# Fitting an antibody to the biofilm growth-associated repressor

How does an antibody cover a surface where greasy and charged side chains sit shoulder to shoulder? That was the problem on the biofilm growth-associated repressor. Its site mixed valine, leucine and alanine with glutamates and arginines, and while burying hydrocarbon generally pays, taking water from a charge costs energy.

Here was the target: MVNEMRDDTRPHMTREDMEKRANEVANLLKTLSHPVRLMLVCTLVEGEFSVGELEQQIGIGQPTLSQQLGVLRESGIVETRRNIKQIFYRLTEAKAAQLVNALYTIFCAQEKQA

And here was the starting antibody Fv: VH: QVQLQQSGPRLVRPSQTLSLTCAISGDSISDDLNFWSWIRQSPSRGLEWLGRTFLYLLGRNDYAVSVKSRITVNPDTSRNQFTLQLNSVTPEDTALYYCARSNYIPRDNTFDYWGQGTLVTVSS VL: QSALTQPASVSGSPGQSITISCTGTSSDVGDLRPVSWYQQHPDKAPKVLLYDDSERPSGVSSRFSGSKSGNTASLTISGLQAEDQADYHCSSRVKGLVAVFGGGTKLTVL

Co-folded model of the target and the binder:
Amino acid sequence: MVNEMRDDTRPHMTREDMEKRANEVANLLKTLSHPVRLMLVCTLVEGEFSVGELEQQIGIGQPTLSQQLGVLRESGIVETRRNIKQIFYRLTEAKAAQLVNALYTIFCAQEKQA
Amino acid sequence: QVQLQQSGPRLVRPSQTLSLTCAISGDSISDDLNFWSWIRQSPSRGLEWLGRTFLYLLGRNDYAVSVKSRITVNPDTSRNQFTLQLNSVTPEDTALYYCARSNYIPRDNTFDYWGQGTLVTVSS
Amino acid sequence: QSALTQPASVSGSPGQSITISCTGTSSDVGDLRPVSWYQQHPDKAPKVLLYDDSERPSGVSSRFSGSKSGNTASLTISGLQAEDQADYHCSSRVKGLVAVFGGGTKLTVL
């Protein structure tokens, strides 16, 4: 409850604040540390997709696709919308998209050096 | 406050390339999960989404099937703007052109800011 | 050819309620994808009225409401006022973030 910052002379984050943020980041990284889940987040930054559309886009079939989507849903990174016949997934956590984008930039962008 | 300011020529000859620019203020083209689109409007077709650029994942673009062979949307992060290029225009491309922003989270790709519009006439 | 069908025009008298429909010619409205609505006055850019079928952005009057049933979305304007005279457009998505618009509806306030 008491996490008040000092006015006008705000110090660096406390050790407790740093630990809370480190745990939050570590949990997010753990959830994203799977090739299929990374591909799912990369696809879902473009919008809402049905399970069939994700299967076609990513080339991963059942039951693996649903299992990995389940992990993302349980962690709060995606949510579902359902109609009579289909389940749709969309991102709800901007930090996951931002992190995957940063990783993509690091690993897939080439320095323009030449 | 986000504003989208359009510029570009209003008359283009058939077979030439239509080029329009959308300058962004009050927001950064690269910062959030925002999509930057071109939409045109004509009496015969109403509003027609043409395409967008998205800077996540190194600038993934998407275009409407009807124009996909002729269109390019380019971001310019250094000038905080994006452009439309539509090649090989015909009089059917005469329309009022808008740029627009949409966000994904939380508004599910709703176009919340629009440019002022540029009426482009394609005629000889 | 739009994947979303709207009536070309609709009219009403001040104080009445009117409804504008938006019907999908595929599975991209109704059962599948959220719908948004835009108001456009003459010589102005469109302005968002509703998103996610029925959600109002801040600053949009509660006289505007939306619903969706099956493959048809509806915009209802209650307590019709002269300034409501405008064009109204529905929009939805097909795949990913590819947007489609209805043909538009001209509302005349008598």

Every structure and binding outcome here came from prediction, not measurement. Numbering ran sequentially along each chain, and each mutant was compared with the parent sequence, the best design at that point.

## Heavy-chain F35K

Carrying heavy-chain F35K, the antibody formed a weaker predicted interaction than the parent sequence. In CDR-H1, F35 had rested against target E46. Lysine might have paired with that acid, but the mutant could not be placed confidently, suggesting that the ring suited this spot better.

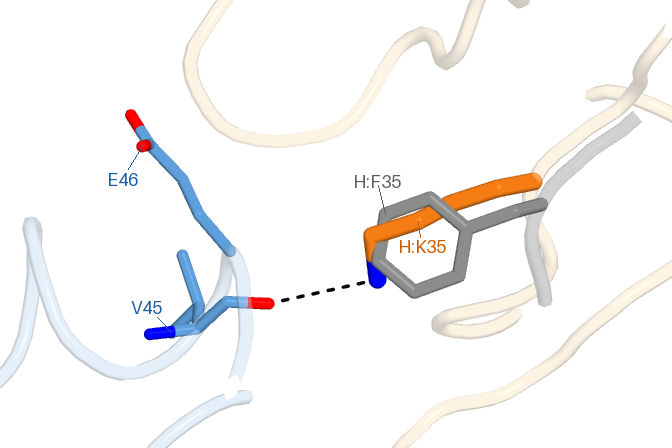
Heavy-chain F35K beside target V45 and E46, with the old side chain gray, the new one orange and target residues blue. The close-ups each come from a single predicted structure, whose polar contacts are dashed; the discussion ignores those that don't recur across predictions.

## Heavy-chain L57G

The computed binding verdict on heavy-chain L57G: worsened. This CDR-H2 leucine had nestled against target C42, V45 and Y104, its backbone hydrogen-bonded to target N101. With glycine, no reliable arrangement emerged, plausibly because the nonpolar patch lost its cover.

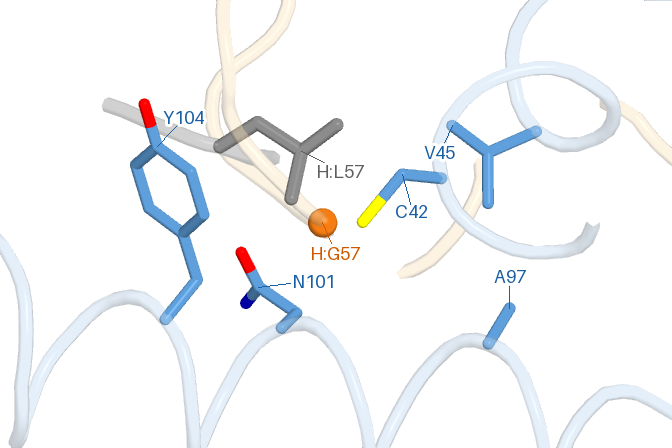
Heavy-chain L57G laid onto the earlier pose, near target C42, V45, N101 and Y104.

## Heavy-chain Y104D

In this model, heavy-chain Y104D appeared to leave binding about the same. The CDR-H3 tyrosine had lain against target V45, G47 and L91 and hydrogen-bonded to the backbone of L44, G47 and L91. Aspartate only grazed target V45, E46 and G47. The contacts did not explain this tolerance, and the parent sequence stayed.

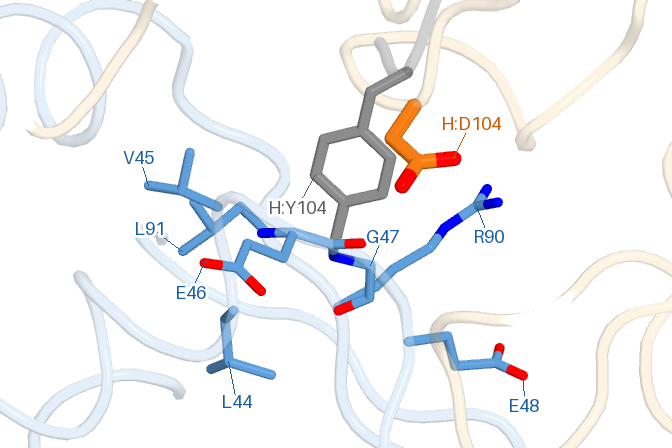
Heavy-chain Y104D among target L44, V45, E46, G47 and L91.

## Heavy-chain D108Q

With heavy-chain D108Q, the predicted interaction was far weaker than that of the parent sequence. D108, in CDR-H3, had sat near target E48, so you might have expected relief from repulsion. Instead the binding geometry became uncertain, for reasons that contact did not reveal.

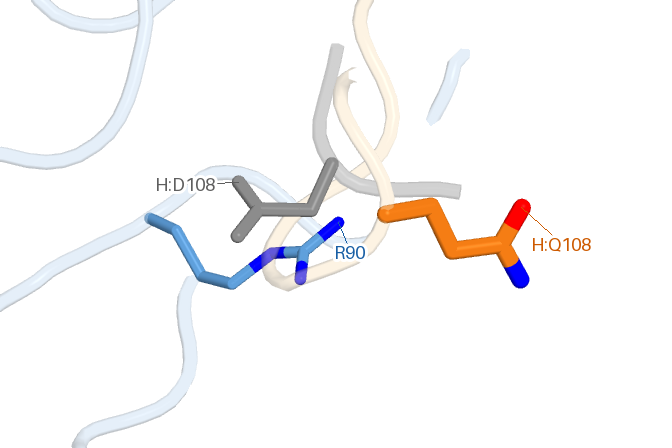
Heavy-chain D108Q laid onto the earlier pose, with target R90.

## Heavy-chain Y56F+L57I

For heavy-chain Y56F+L57I, the verdict was worse predicted binding. In CDR-H2, Y56 had leaned on target A97 and N101, next to the patch covered by heavy-chain L57. The mutant had no dependable placement. The missing hydroxyl, the shifted branch point or both could have been responsible.

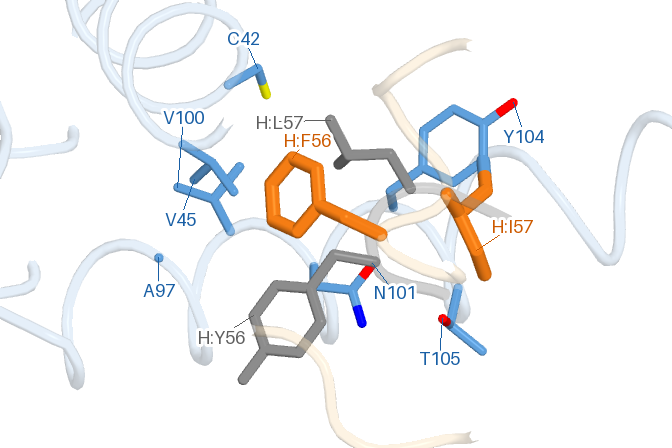
Heavy-chain Y56F+L57I facing target C42, V45, A97, N101 and Y104.

## Heavy-chain P106W + light-chain R33N

As modelled, heavy-chain P106W + light-chain R33N left the antibody far worse at binding. The CDR-H3 proline had brushed target R90, while the CDR-L1 arginine had made a salt bridge to target E53 and a hydrogen bond to the E48 backbone. No convincing complex formed, and added bulk could not be separated from lost charge.

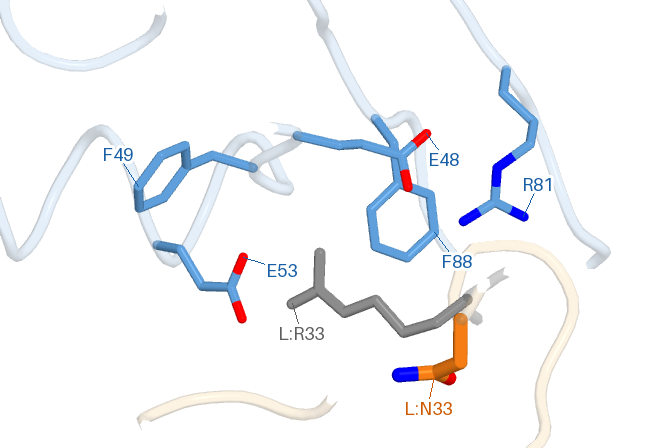
Light-chain R33N laid onto the earlier pose, near target E48, E53 and F88.

## Light-chain D52Y

Carrying light-chain D52Y, the antibody formed a stronger predicted interaction, and this became the parent sequence. The CDR-L2 aspartate had just reached target R90; tyrosine skimmed target E48, E79, R81 and R90. Elsewhere, heavy-chain L58 gained target T105 and K112, while heavy-chain I105 lost target A94. With such light local contact, the benefit may have been indirect.

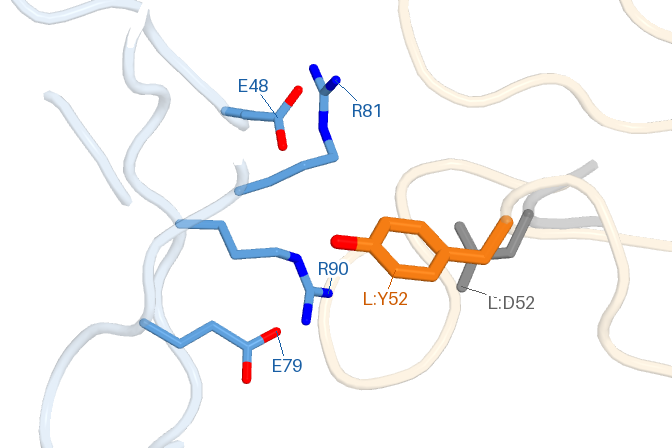
Light-chain D52Y near target E48, E79, R81 and R90.

## Heavy-chain Y56N

The computed binding verdict on heavy-chain Y56N: much worse. Tyrosine had spanned A97, Q98 and N101 on a target helix. Asparagine gave no trustworthy pose, probably because a short amide could not replace the ring's broad face.

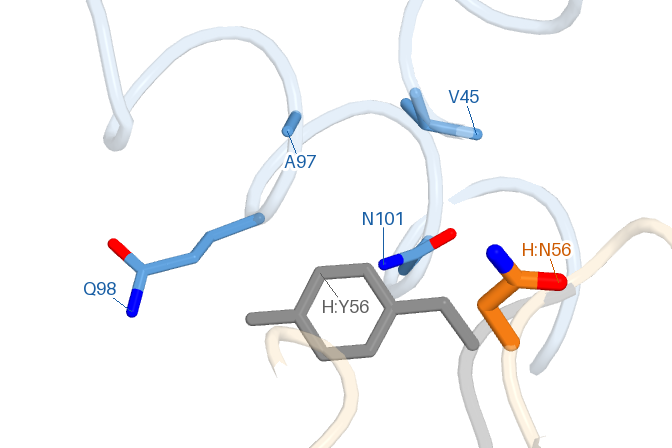
Heavy-chain Y56N beside target V45, A97, Q98 and N101.

## Heavy-chain L57K+Y104L

In this model, heavy-chain L57K+Y104L appeared to weaken binding greatly. The leucine had covered target C42, V45 and Y104, and the tyrosine had hydrogen-bonded to target L44, R90 and L91. The mutant's position was unresolved. Since heavy-chain Y104 had tolerated aspartate, lysine on a nonpolar patch was the likelier culprit, though neither mutation was tested alone.

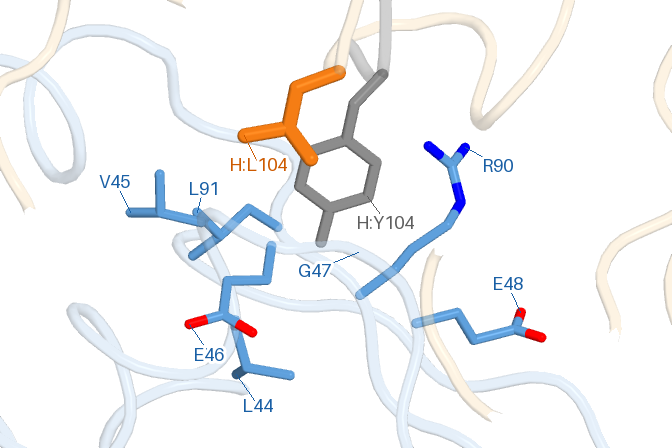
Heavy-chain Y104L among target L44, V45, G47, R90 and L91.

## Heavy-chain I105F

With heavy-chain I105F, the predicted interaction was stronger than that of the parent sequence, and the mutation was kept. This CDR-H3 isoleucine had engaged only target L91. Phenylalanine stretched across L91, T92, E93 and A94, suggesting that a larger, flatter side chain fitted this surface better.

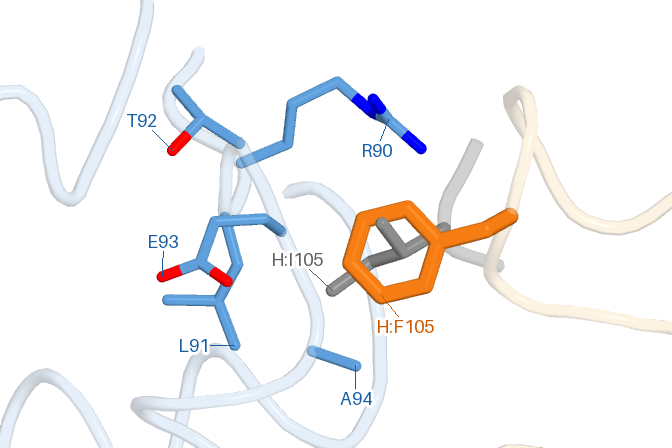
Heavy-chain I105F along target L91, T92, E93 and A94.

## Heavy-chain Y56V

For heavy-chain Y56V, the verdict was far worse predicted binding. Tyrosine had pressed against target V45, A97, Q98 and N101, whereas valine scarcely reached target V45 and Y104. Contacts gained elsewhere did not compensate. Small polar and small greasy replacements had now both fared badly, which pointed to the ring's size and shape.

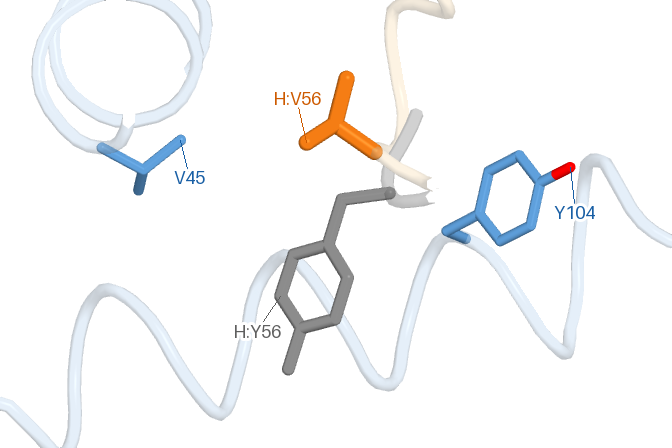
Heavy-chain Y56V near target V45 and Y104, with the old binder laid onto the new pose.

## Light-chain K95P

As modelled, light-chain K95P left the antibody worse at binding. The CDR-L3 lysine had lightly touched target E53; proline made no lasting contact. Heavy-chain Y56 also lost target V45, and heavy-chain Y104 lost its backbone hydrogen bond to target R90. Lost attraction or a stiffened loop may have unsettled the fit.

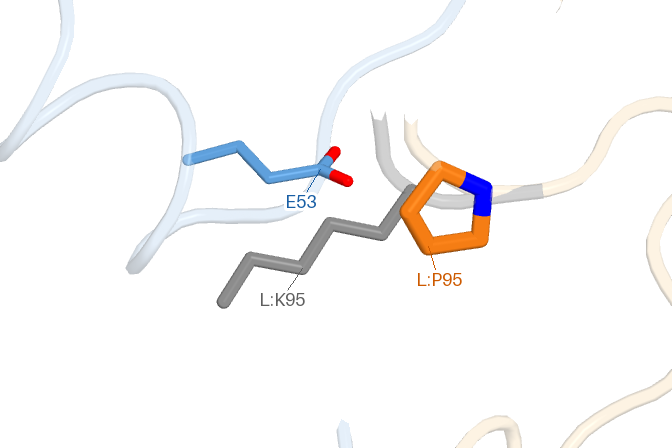
Light-chain K95P beside target E53.

## Heavy-chain L58G

Carrying heavy-chain L58G, the antibody roughly matched the parent sequence in predicted binding, and the mutation was not kept. The CDR-H2 leucine had lain along target Y104, T105, C108, A109 and K112; glycine merely grazed the first. New packing of heavy-chain L57 on target V100, and heavy-chain R60 on target E46, perhaps offset the loss.

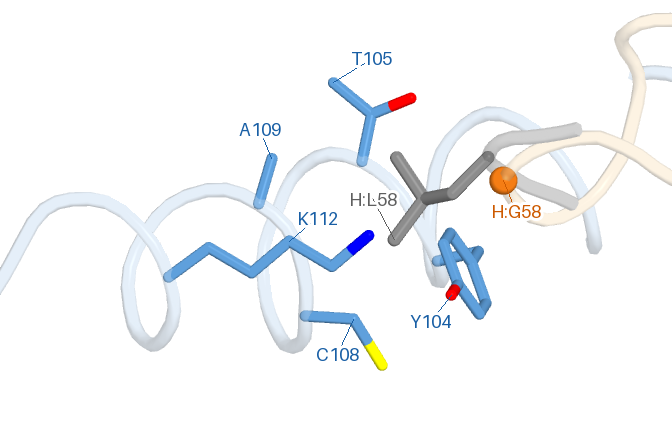
Heavy-chain L58G facing target Y104, T105, C108, A109 and K112.

## Heavy-chain F54I

The computed binding verdict on heavy-chain F54I: sharply worsened. This CDR-H2 ring had covered target V45 and E46, but isoleucine held no consistent contact. Heavy-chain Y56 lost target A97 and Q98, and heavy-chain L57 lost target C42, so the ring probably helped position its neighbours.

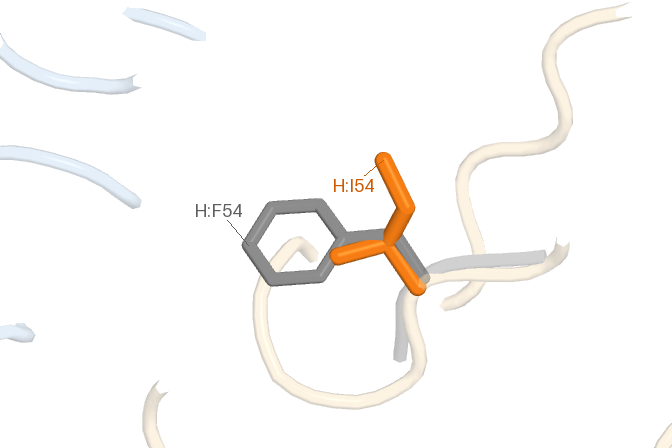
Heavy-chain F54I, with the old binder laid onto the new pose.

## Heavy-chain L58D

In this model, heavy-chain L58D appeared to make binding far worse. Leucine had followed the target helix from Y104 to K112. The pose now shifted, with aspartate hydrogen-bonding to target G61 and T64, while the antibody's bonds to target N101 and L44 disappeared. Because glycine had been tolerated, the trouble was likely the charge more than the missing leucine.

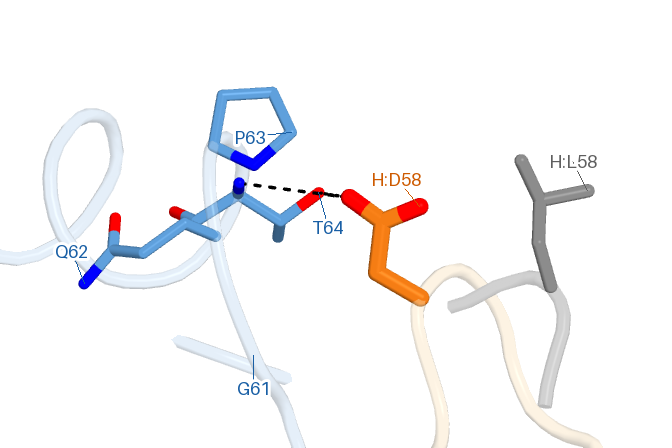
Heavy-chain L58D near target G61, Q62, P63 and T64, with the old binder laid onto the new pose.

## Light-chain V29G+Y52D

With light-chain V29G+Y52D, the predicted interaction was far stronger, and this became the parent sequence. Position 29, in CDR-L1, had no stable target contact before or after, and restoring D52 gave up tyrosine's packing on target R81.

The gains lay in the heavy chain: L57 met target V45, Y104 hydrogen-bonded to the target G47 backbone, and R107 formed a salt bridge with target E48. The antibody may have seated itself better, but neither mutation could take sole credit.

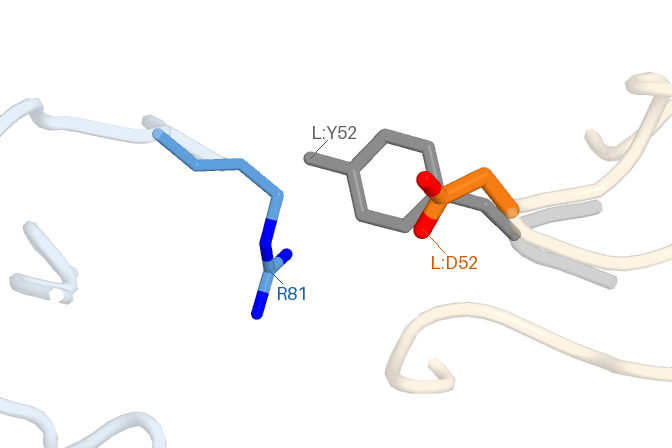
Light-chain Y52D beside target R81.

## Light-chain R33W+R93S

For light-chain R33W+R93S, the verdict was much worse predicted binding. R33 had paired with target E53 and rested on F88; tryptophan lay against target R81 instead. In CDR-L3, R93 had skimmed target E46 and E48, while serine made no regular contact. Heavy-chain F35 and R52 also lost target E46. Removing positive charge near these acids plausibly hurt, though each mutation's share remained unknown.

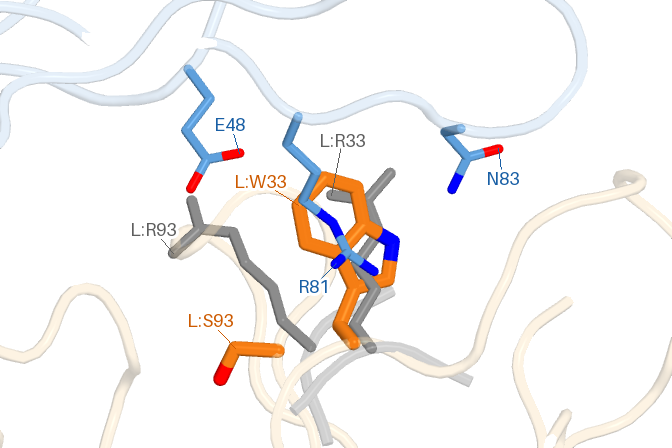
Light-chain R33W+R93S near target E48, R81 and N83, with the old binder laid onto the new pose.

## What the predictions favored

The best design carried heavy-chain I105F + light-chain V29G, with light-chain D52 back as it began. Its predicted binding was far better than the start's, and its interface was confidently modelled.

Its sequence was: VH: QVQLQQSGPRLVRPSQTLSLTCAISGDSISDDLNFWSWIRQSPSRGLEWLGRTFLYLLGRNDYAVSVKSRITVNPDTSRNQFTLQLNSVTPEDTALYYCARSNYFPRDNTFDYWGQGTLVTVSS VL: QSALTQPASVSGSPGQSITISCTGTSSDGGDLRPVSWYQQHPDKAPKVLLYDDSERPSGVSSRFSGSKSGNTASLTISGLQAEDQADYHCSSRVKGLVAVFGGGTKLTVL

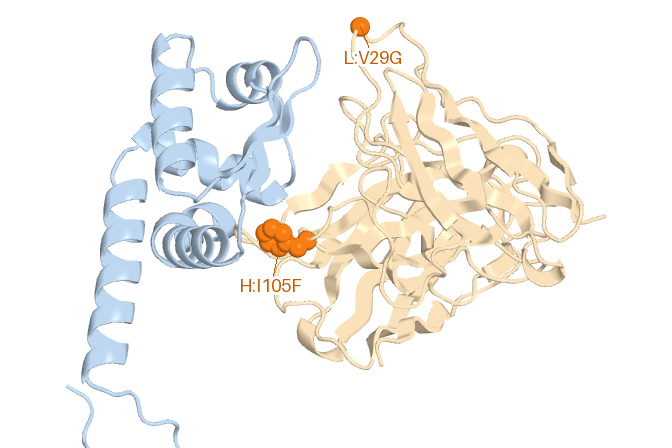
The final complex, with the target pale blue, the binder pale orange and side chains that differ from the start as orange spheres.

So what did this target want? The predictions favored aromatic rings on the heavy chain: F35 and F54 over target E46 and V45, Y56 along the target helix from A97 to N101, and F105 across target L91 to A94. They also favored leucine at heavy-chain 57, against target C42, V45 and Y104.

Around that core, the preferred model paired heavy-chain R60, heavy-chain R107 and light-chain R33 with target E46, E48 and E53, respectively, although no mutant isolated those bridges. Light-chain G29 and D52 were favored together without direct contact, whereas the well-connected heavy-chain Y104 and L58 each tolerated a smaller replacement.

The predictions argued against shrinking the rings at heavy-chain 35, 54 or 56, putting glycine at heavy-chain 57 or aspartate at 58, swapping heavy-chain D108 for glutamine, and stripping the light chain of basic residues facing the target's glutamates.